# Interface substitutions in a nanobody against an archaeal FMN-binding protein

A loop phenylalanine, surrounded by nanobody side chains, marks the modelled site on the pyridoxamine 5'-phosphate oxidase-related FMN-binding protein from Archaeoglobaceae. All structures and outcomes here are computed predictions, with no experimental confirmation.

Target sequence: MPKLSEILKFFENNCKKDFLVWIASYGKELHLAPVCFVLSREDKLVIAYNFVKKTVENIKKNPKVAVGVAKKVEGGFDGYLVKGRAEIHEKGEFFEEIKEFVEKESGGRRSPKAAIVVYPEKVYSLKPGEGKKRLI

Starting nanobody: EVQLVESGGGLVQPGGSLRLSCAASGRTFDIFIMGWFRQAPGQEREFVALISLDDDDTDYSDSAKGRFTISRDNAKNTVYLQMNSLKPEDTGVYFCAALYGDRPDGDYWGQGTQVTVSS

Modelled complex:
Amino acid sequence: MPKLSEILKFFENNCKKDFLVWIASYGKELHLAPVCFVLSREDKLVIAYNFVKKTVENIKKNPKVAVGVAKKVEGGFDGYLVKGRAEIHEKGEFFEEIKEFVEKESGGRRSPKAAIVVYPEKVYSLKPGEGKKRLI
Amino acid sequence: EVQLVESGGGLVQPGGSLRLSCAASGRTFDIFIMGWFRQAPGQEREFVALISLDDDDTDYSDSAKGRFTISRDNAKNTVYLQMNSLKPEDTGVYFCAALYGDRPDGDYWGQGTQVTVSS
Repeated sequence: MPKLSEILKFFENNCKKDFLVWIASYGKELHLAPVCFVLSREDKLVIAYNFVKKTVENIKKNPKVAVGVAKKVEGGFDGYLVKGRAEIHEKGEFFEEIKEFVEKESGGRRSPKAAIVVYPEKVYSLKPGEGKKRLI
Repeated sequence: EVQLVESGGGLVQPGGSLRLSCAASGRTFDIFIMGWFRQAPGQEREFVALISLDDDDTDYSDSAKGRFTISRDNAKNTVYLQMNSLKPEDTGVYFCAALYGDRPDGDYWGQGTQVTVSS
């Protein structure tokens, strides 16, 4: 049985990989946004807010989010669905960590407006043969 | 494939204004962000302004803030950069870019349009 921290590493992305992470939110309206600067820290995802204004506005009204990733593999897809709550951090250690990551990985060309910190509550496997199996 | 065509560059005096345009054509359905980078001779291409085509979220370099405004017309698949209060240090080739997701560098680039600010 995989630990949560190992599952969350599957979402990690420095925007140089061939997949995106998708975050769903609901406030005034339902919104789905692609992101690719993603870190995992202990039992949390830390996502850069570069260009996801509607997502951030939604989270401030309703912190419930779903975060998904799927990577094509032979015979289907490998991936996970995380449901939980998000916070917007404009300062503090998570913000400083994601800011340093984005600046390093972008060669200093980008700096995020905030960190979106996701606290998982439910985690599902999307692997072939496991079919929507809840892991946590 | 996506094609990006810039226009609107030219020679202008310090303090003047220019409006750049970038028209996108081809397979544009998965382009979420467009914007502008610039390059002076002997220097690396640098970020100027970006706009999300989905929610109009924008980002500006420190040198562009307060002087430049990025905007879009989705019906024409066109993005604009209004440049005011131009300075000699704004001189360079301005490239339109389209980005897949929130990547730091463009996935597609135009040919560039020259902007020269001098007396």

Numbering is sequential along each chain and follows no antibody scheme. Initially, binder I33, L50, D57 and D59 enclose that phenylalanine, target F51, while CDR3 reaches target N50, R109 and R110.

## Trial 1: Y100F and P104V

Y100F with P104V is predicted to be tolerated, without gain, so the starting design remains the current lead. Binder position 100 loses its contact with target L20. The valine keeps proline's contact with target S106, adds K16 and forms a backbone hydrogen bond to R109. These changes may offset each other.

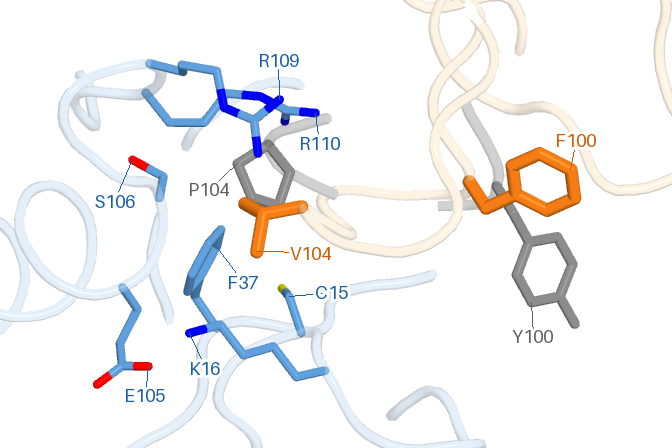
P104V and Y100F, with old side chains in gray, new ones in orange and target residues, including K16, S106 and R109, in blue. Only one of the repeated predictions is pictured each time, with dashes for its possible hydrogen bonds; the text counts only contacts that most of the models share.

## Trial 2: D57N and D59E

With D57N and D59E, the modelled interaction gets weaker. Both aspartates lie against target F51, and binder D57 also hydrogen-bonds to target Y49 and pairs with K113. The variant cannot be placed reliably, but neutral asparagine would forfeit that salt bridge, and the longer glutamate may fit less well.

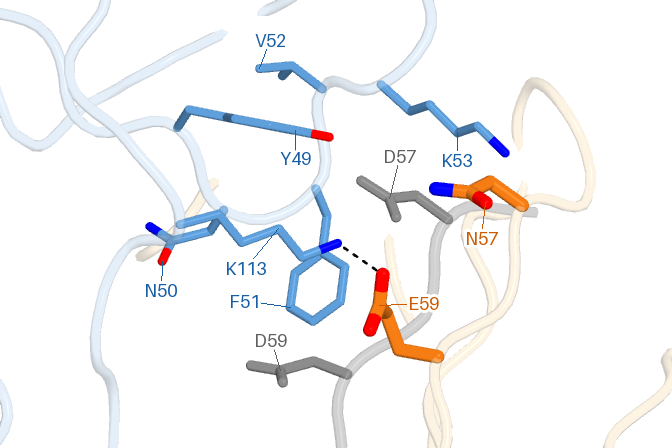
D57N and D59E beside target Y49, F51 and K113.

## Trial 3: G106A

G106A is predicted to be advantageous and enters the current lead. Neither glycine nor alanine contacts the target consistently, but binder P104 now rests against target R109. Alanine restricts backbone freedom, so it may help indirectly by steadying CDR3.

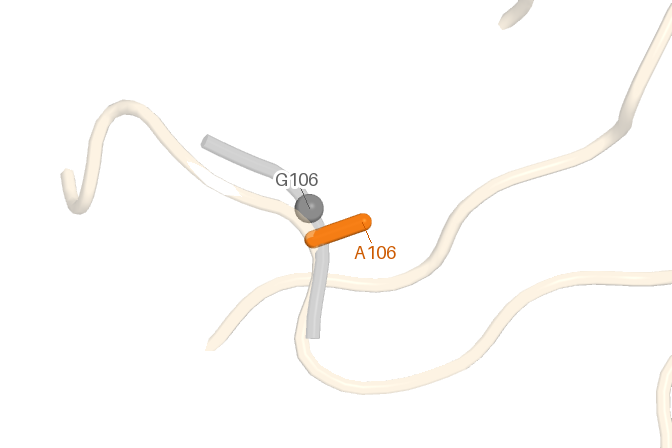
G106A, with no target residue near enough to show.

## Trial 4: L99K

L99K weakens the modelled interaction. The leucine only grazes target R110, and the lysine variant has no dependable placement. Repulsion between lysine and that arginine is a plausible cause.

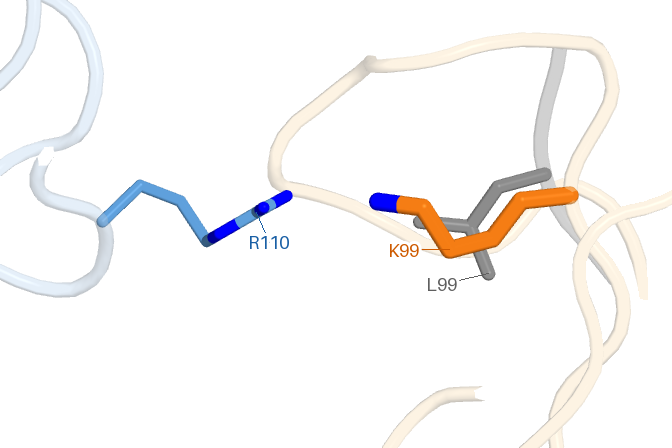
L99K beside target R110.

## Trial 5: G101E and P104N

Together, G101E and P104N are predicted to be severely damaging. Binder G101 skims target P34, while the proline sits against target F37, S106 and R109. The new contacts are uncertain. Glutamate may crowd the site, or asparagine may sacrifice proline's rigidity and nonpolar surface.

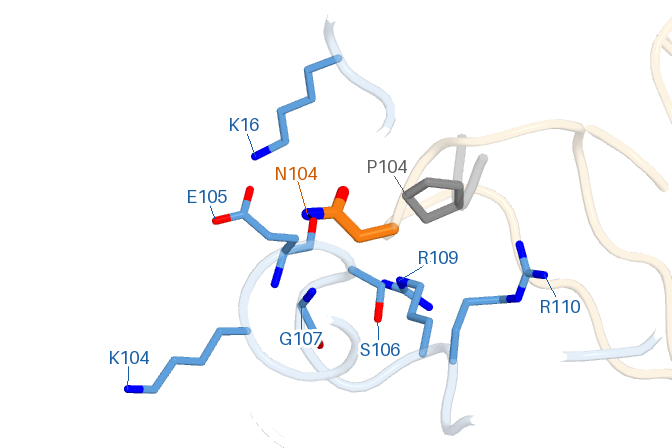
P104N near target S106, R109 and R110.

## Trial 6: D59W and P104E

D59W and P104E make the modelled interaction much weaker, leaving no credible bound arrangement. Tryptophan may be too bulky for aspartate's place beside target F51. Glutamate, although near the positive target R109, removes the proline ring that meets target F37. Either substitution could be responsible.

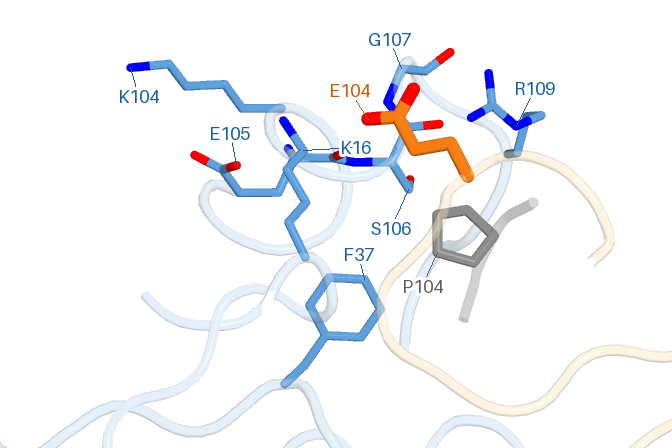
P104E, overlaid on the earlier design's pose, near target F37, S106 and R109.

## Trial 7: G101L

G101L alone is predicted to be damaging. The glycine lies just within reach of target P34, and the leucine's contacts cannot be assigned. This position may lack room for a large side chain or need glycine's backbone flexibility.

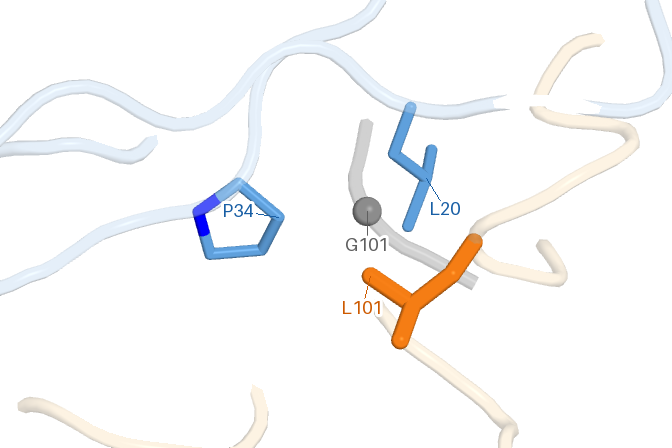
G101L near target L20 and P34.

## Trial 8: D55G and R103E

The modelled interaction gets far weaker with D55G and R103E. Binder D55 hydrogen-bonds to the backbone of target K53 and K54, and the backbone of binder R103 bonds to target R110. The variant's orientation is unresolved. Glycine removes a carboxylate suited to the start of a target helix, although the charge reversal at 103 may also contribute.

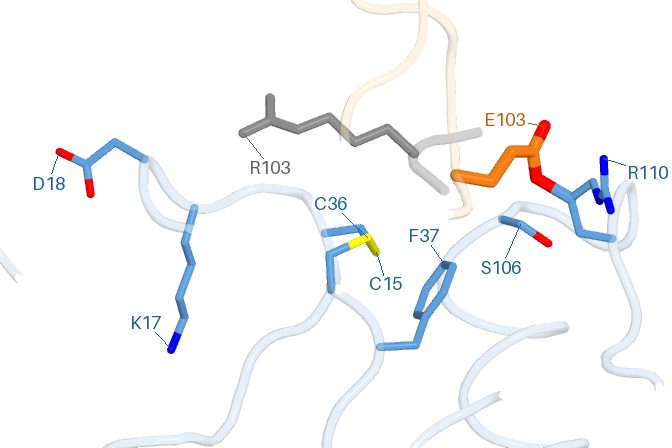
R103E among target C15, K17, D18 and R110.

## Trial 9: D57P and D102Q

Combining D57P with D102Q is predicted to be highly damaging. Binder D57 pairs with target K113, while binder D102 hydrogen-bonds to target N50 and the C36 backbone. No trustworthy complex emerges. Both substitutions remove a negative charge facing a basic surface, and proline may also distort CDR2.

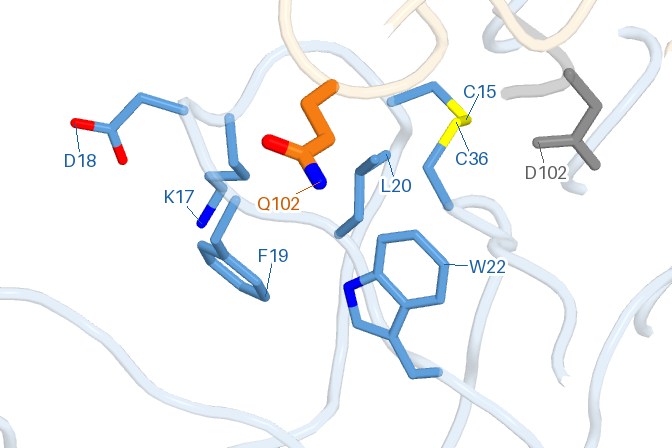
D102Q, overlaid on the earlier design's pose, near target K17, L20 and C36.

## Trial 10: I33T and L99F

With I33T and L99F, the modelled interaction gets stronger, and both join G106A in the current lead. Threonine gives up isoleucine's contact with target F51, and phenylalanine, like leucine, only brushes target R110. Binder R103 gains a hydrogen bond to the target C15 backbone, while binder T58 loses its bond to target K113. These contacts do not clearly explain the gain.

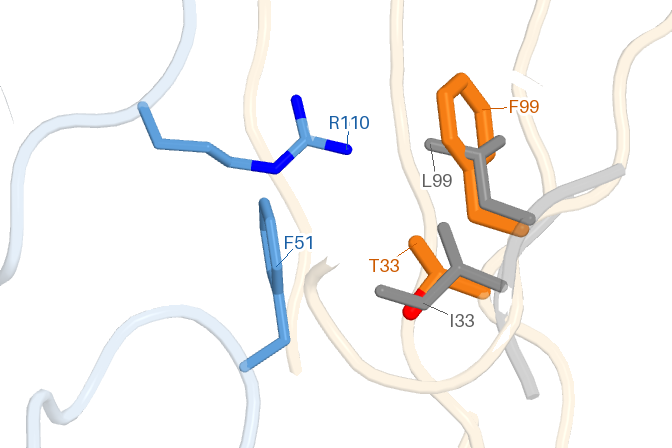
I33T and L99F with target F51 and R110.

## Trial 11: G101N

G101N leaves the modelled interaction weaker. Asparagine adds only glancing contacts with target L20 and C36. Binder D57 gains hydrogen bonds to the target backbone, but binder R103 and P104 lose theirs to target C15 and R109, respectively. As with leucine, the added side chain may disturb the shape of CDR3.

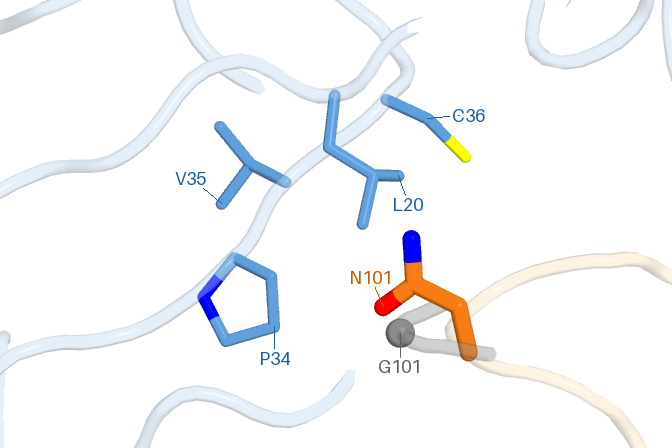
G101N near target L20, P34 and C36.

## Trial 12: T33I and Y100T

The reversion T33I, paired with Y100T, is predicted to be advantageous, and the variant becomes the current lead. Isoleucine restores nonpolar contact with target F51. Threonine at 100 lightly meets target L20, where tyrosine no longer makes a stable contact, and binder D55 gains a hydrogen bond to the target T55 backbone. Renewed packing plausibly helps, but neither substitution is tested alone.

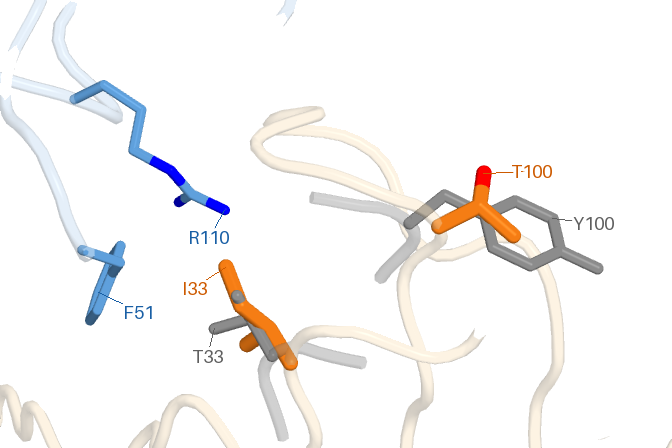
T33I and Y100T with target F51 and R110.

## Trial 13: D57G and T58S

D57G and T58S sharply weaken the modelled interaction. Position 57 loses its salt bridge to target K113 and its packing against F51 and K53, and position 58 loses a marginal contact. Binder S52 and D55 also lose hydrogen bonds to target F51 and H31, respectively, suggesting a wider loosening of CDR2.

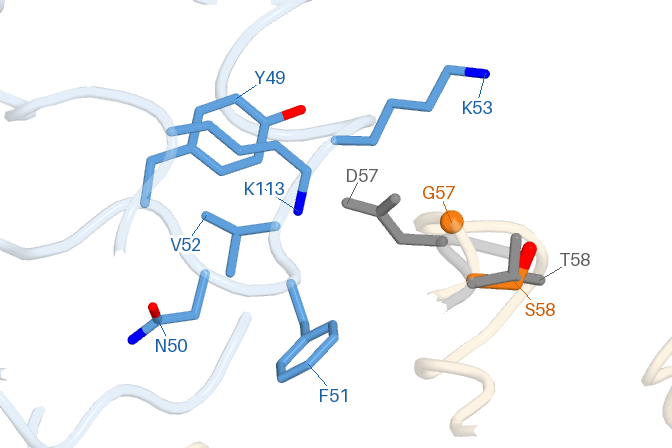
D57G and T58S beside target F51, K53 and K113.

## Trial 14: F32G

F32G is predicted to be very damaging by itself. The binder's ring covers target P34, F51 and V52, and glycine keeps none of these contacts. Despite some new packing elsewhere, hydrogen bonds to target H31 and K54 also disappear. The ring probably anchors the binder on this hydrophobic patch.

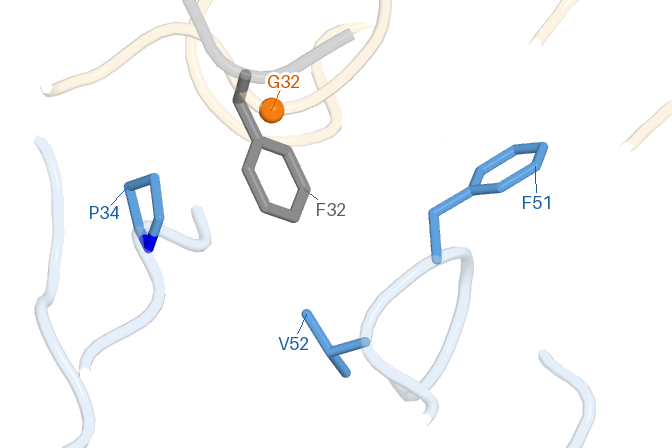
F32G beside target P34, F51 and V52.

## Trial 15: F99W and D102E

With F99W and D102E, the modelled interaction gets much weaker. Position 99 still only skirts target R110. Glutamate trades aspartate's hydrogen bond to target N50 and salt bridge to R110 for faint contacts, and binder F32 parts from target P34. Side-chain length seems to matter at 102, though tryptophan's bulk may share the blame.

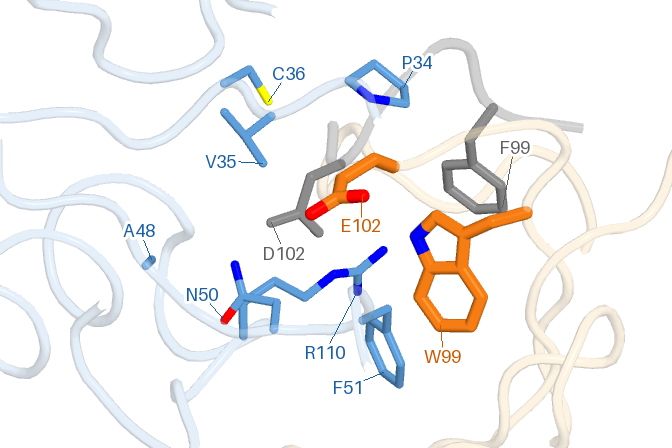
D102E and F99W near target P34, N50 and R110.

## Final design and target preferences

The best design comes from trial 12 and carries L99F, Y100T and G106A. Its modelled interaction is much stronger than that of the starting design, with moderate confidence in the interface.

Final sequence: EVQLVESGGGLVQPGGSLRLSCAASGRTFDIFIMGWFRQAPGQEREFVALISLDDDDTDYSDSAKGRFTISRDNAKNTVYLQMNSLKPEDTGVYFCAAFTGDRPDADYWGQGTQVTVSS

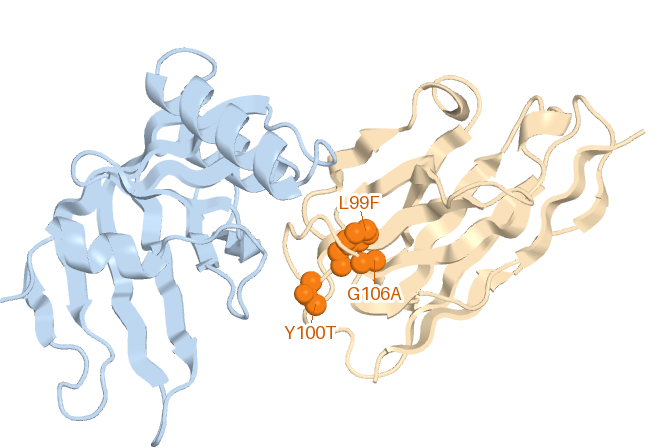
The final complex, with the target pale blue, the binder pale orange and side chains that differ from the start as orange spheres.

The predictions favor hydrophobic cover around target F51, supplied by binder F32, I33 and L50, with the clearest evidence for the aromatic F32. Short acidic binder side chains suit the polar surroundings: D55 at the target K53–T55 backbone, D57 at K113, D102 at N50 and R110, and D105 at R109. Binder R103 donates hydrogen bonds to the target backbone, and position 104 appears to prefer compact, nonpolar proline or valine. These preferences rest largely on contacts and paired substitutions.

The retained substitutions hardly contact the target and may act by shaping CDR3. The predictions favor F99, T100 and A106 together, with glycine kept at 101. They argue against lysine at 99, removing the ring at 32 and, less directly, neutralizing or lengthening the interface aspartates or placing polar residues at 104.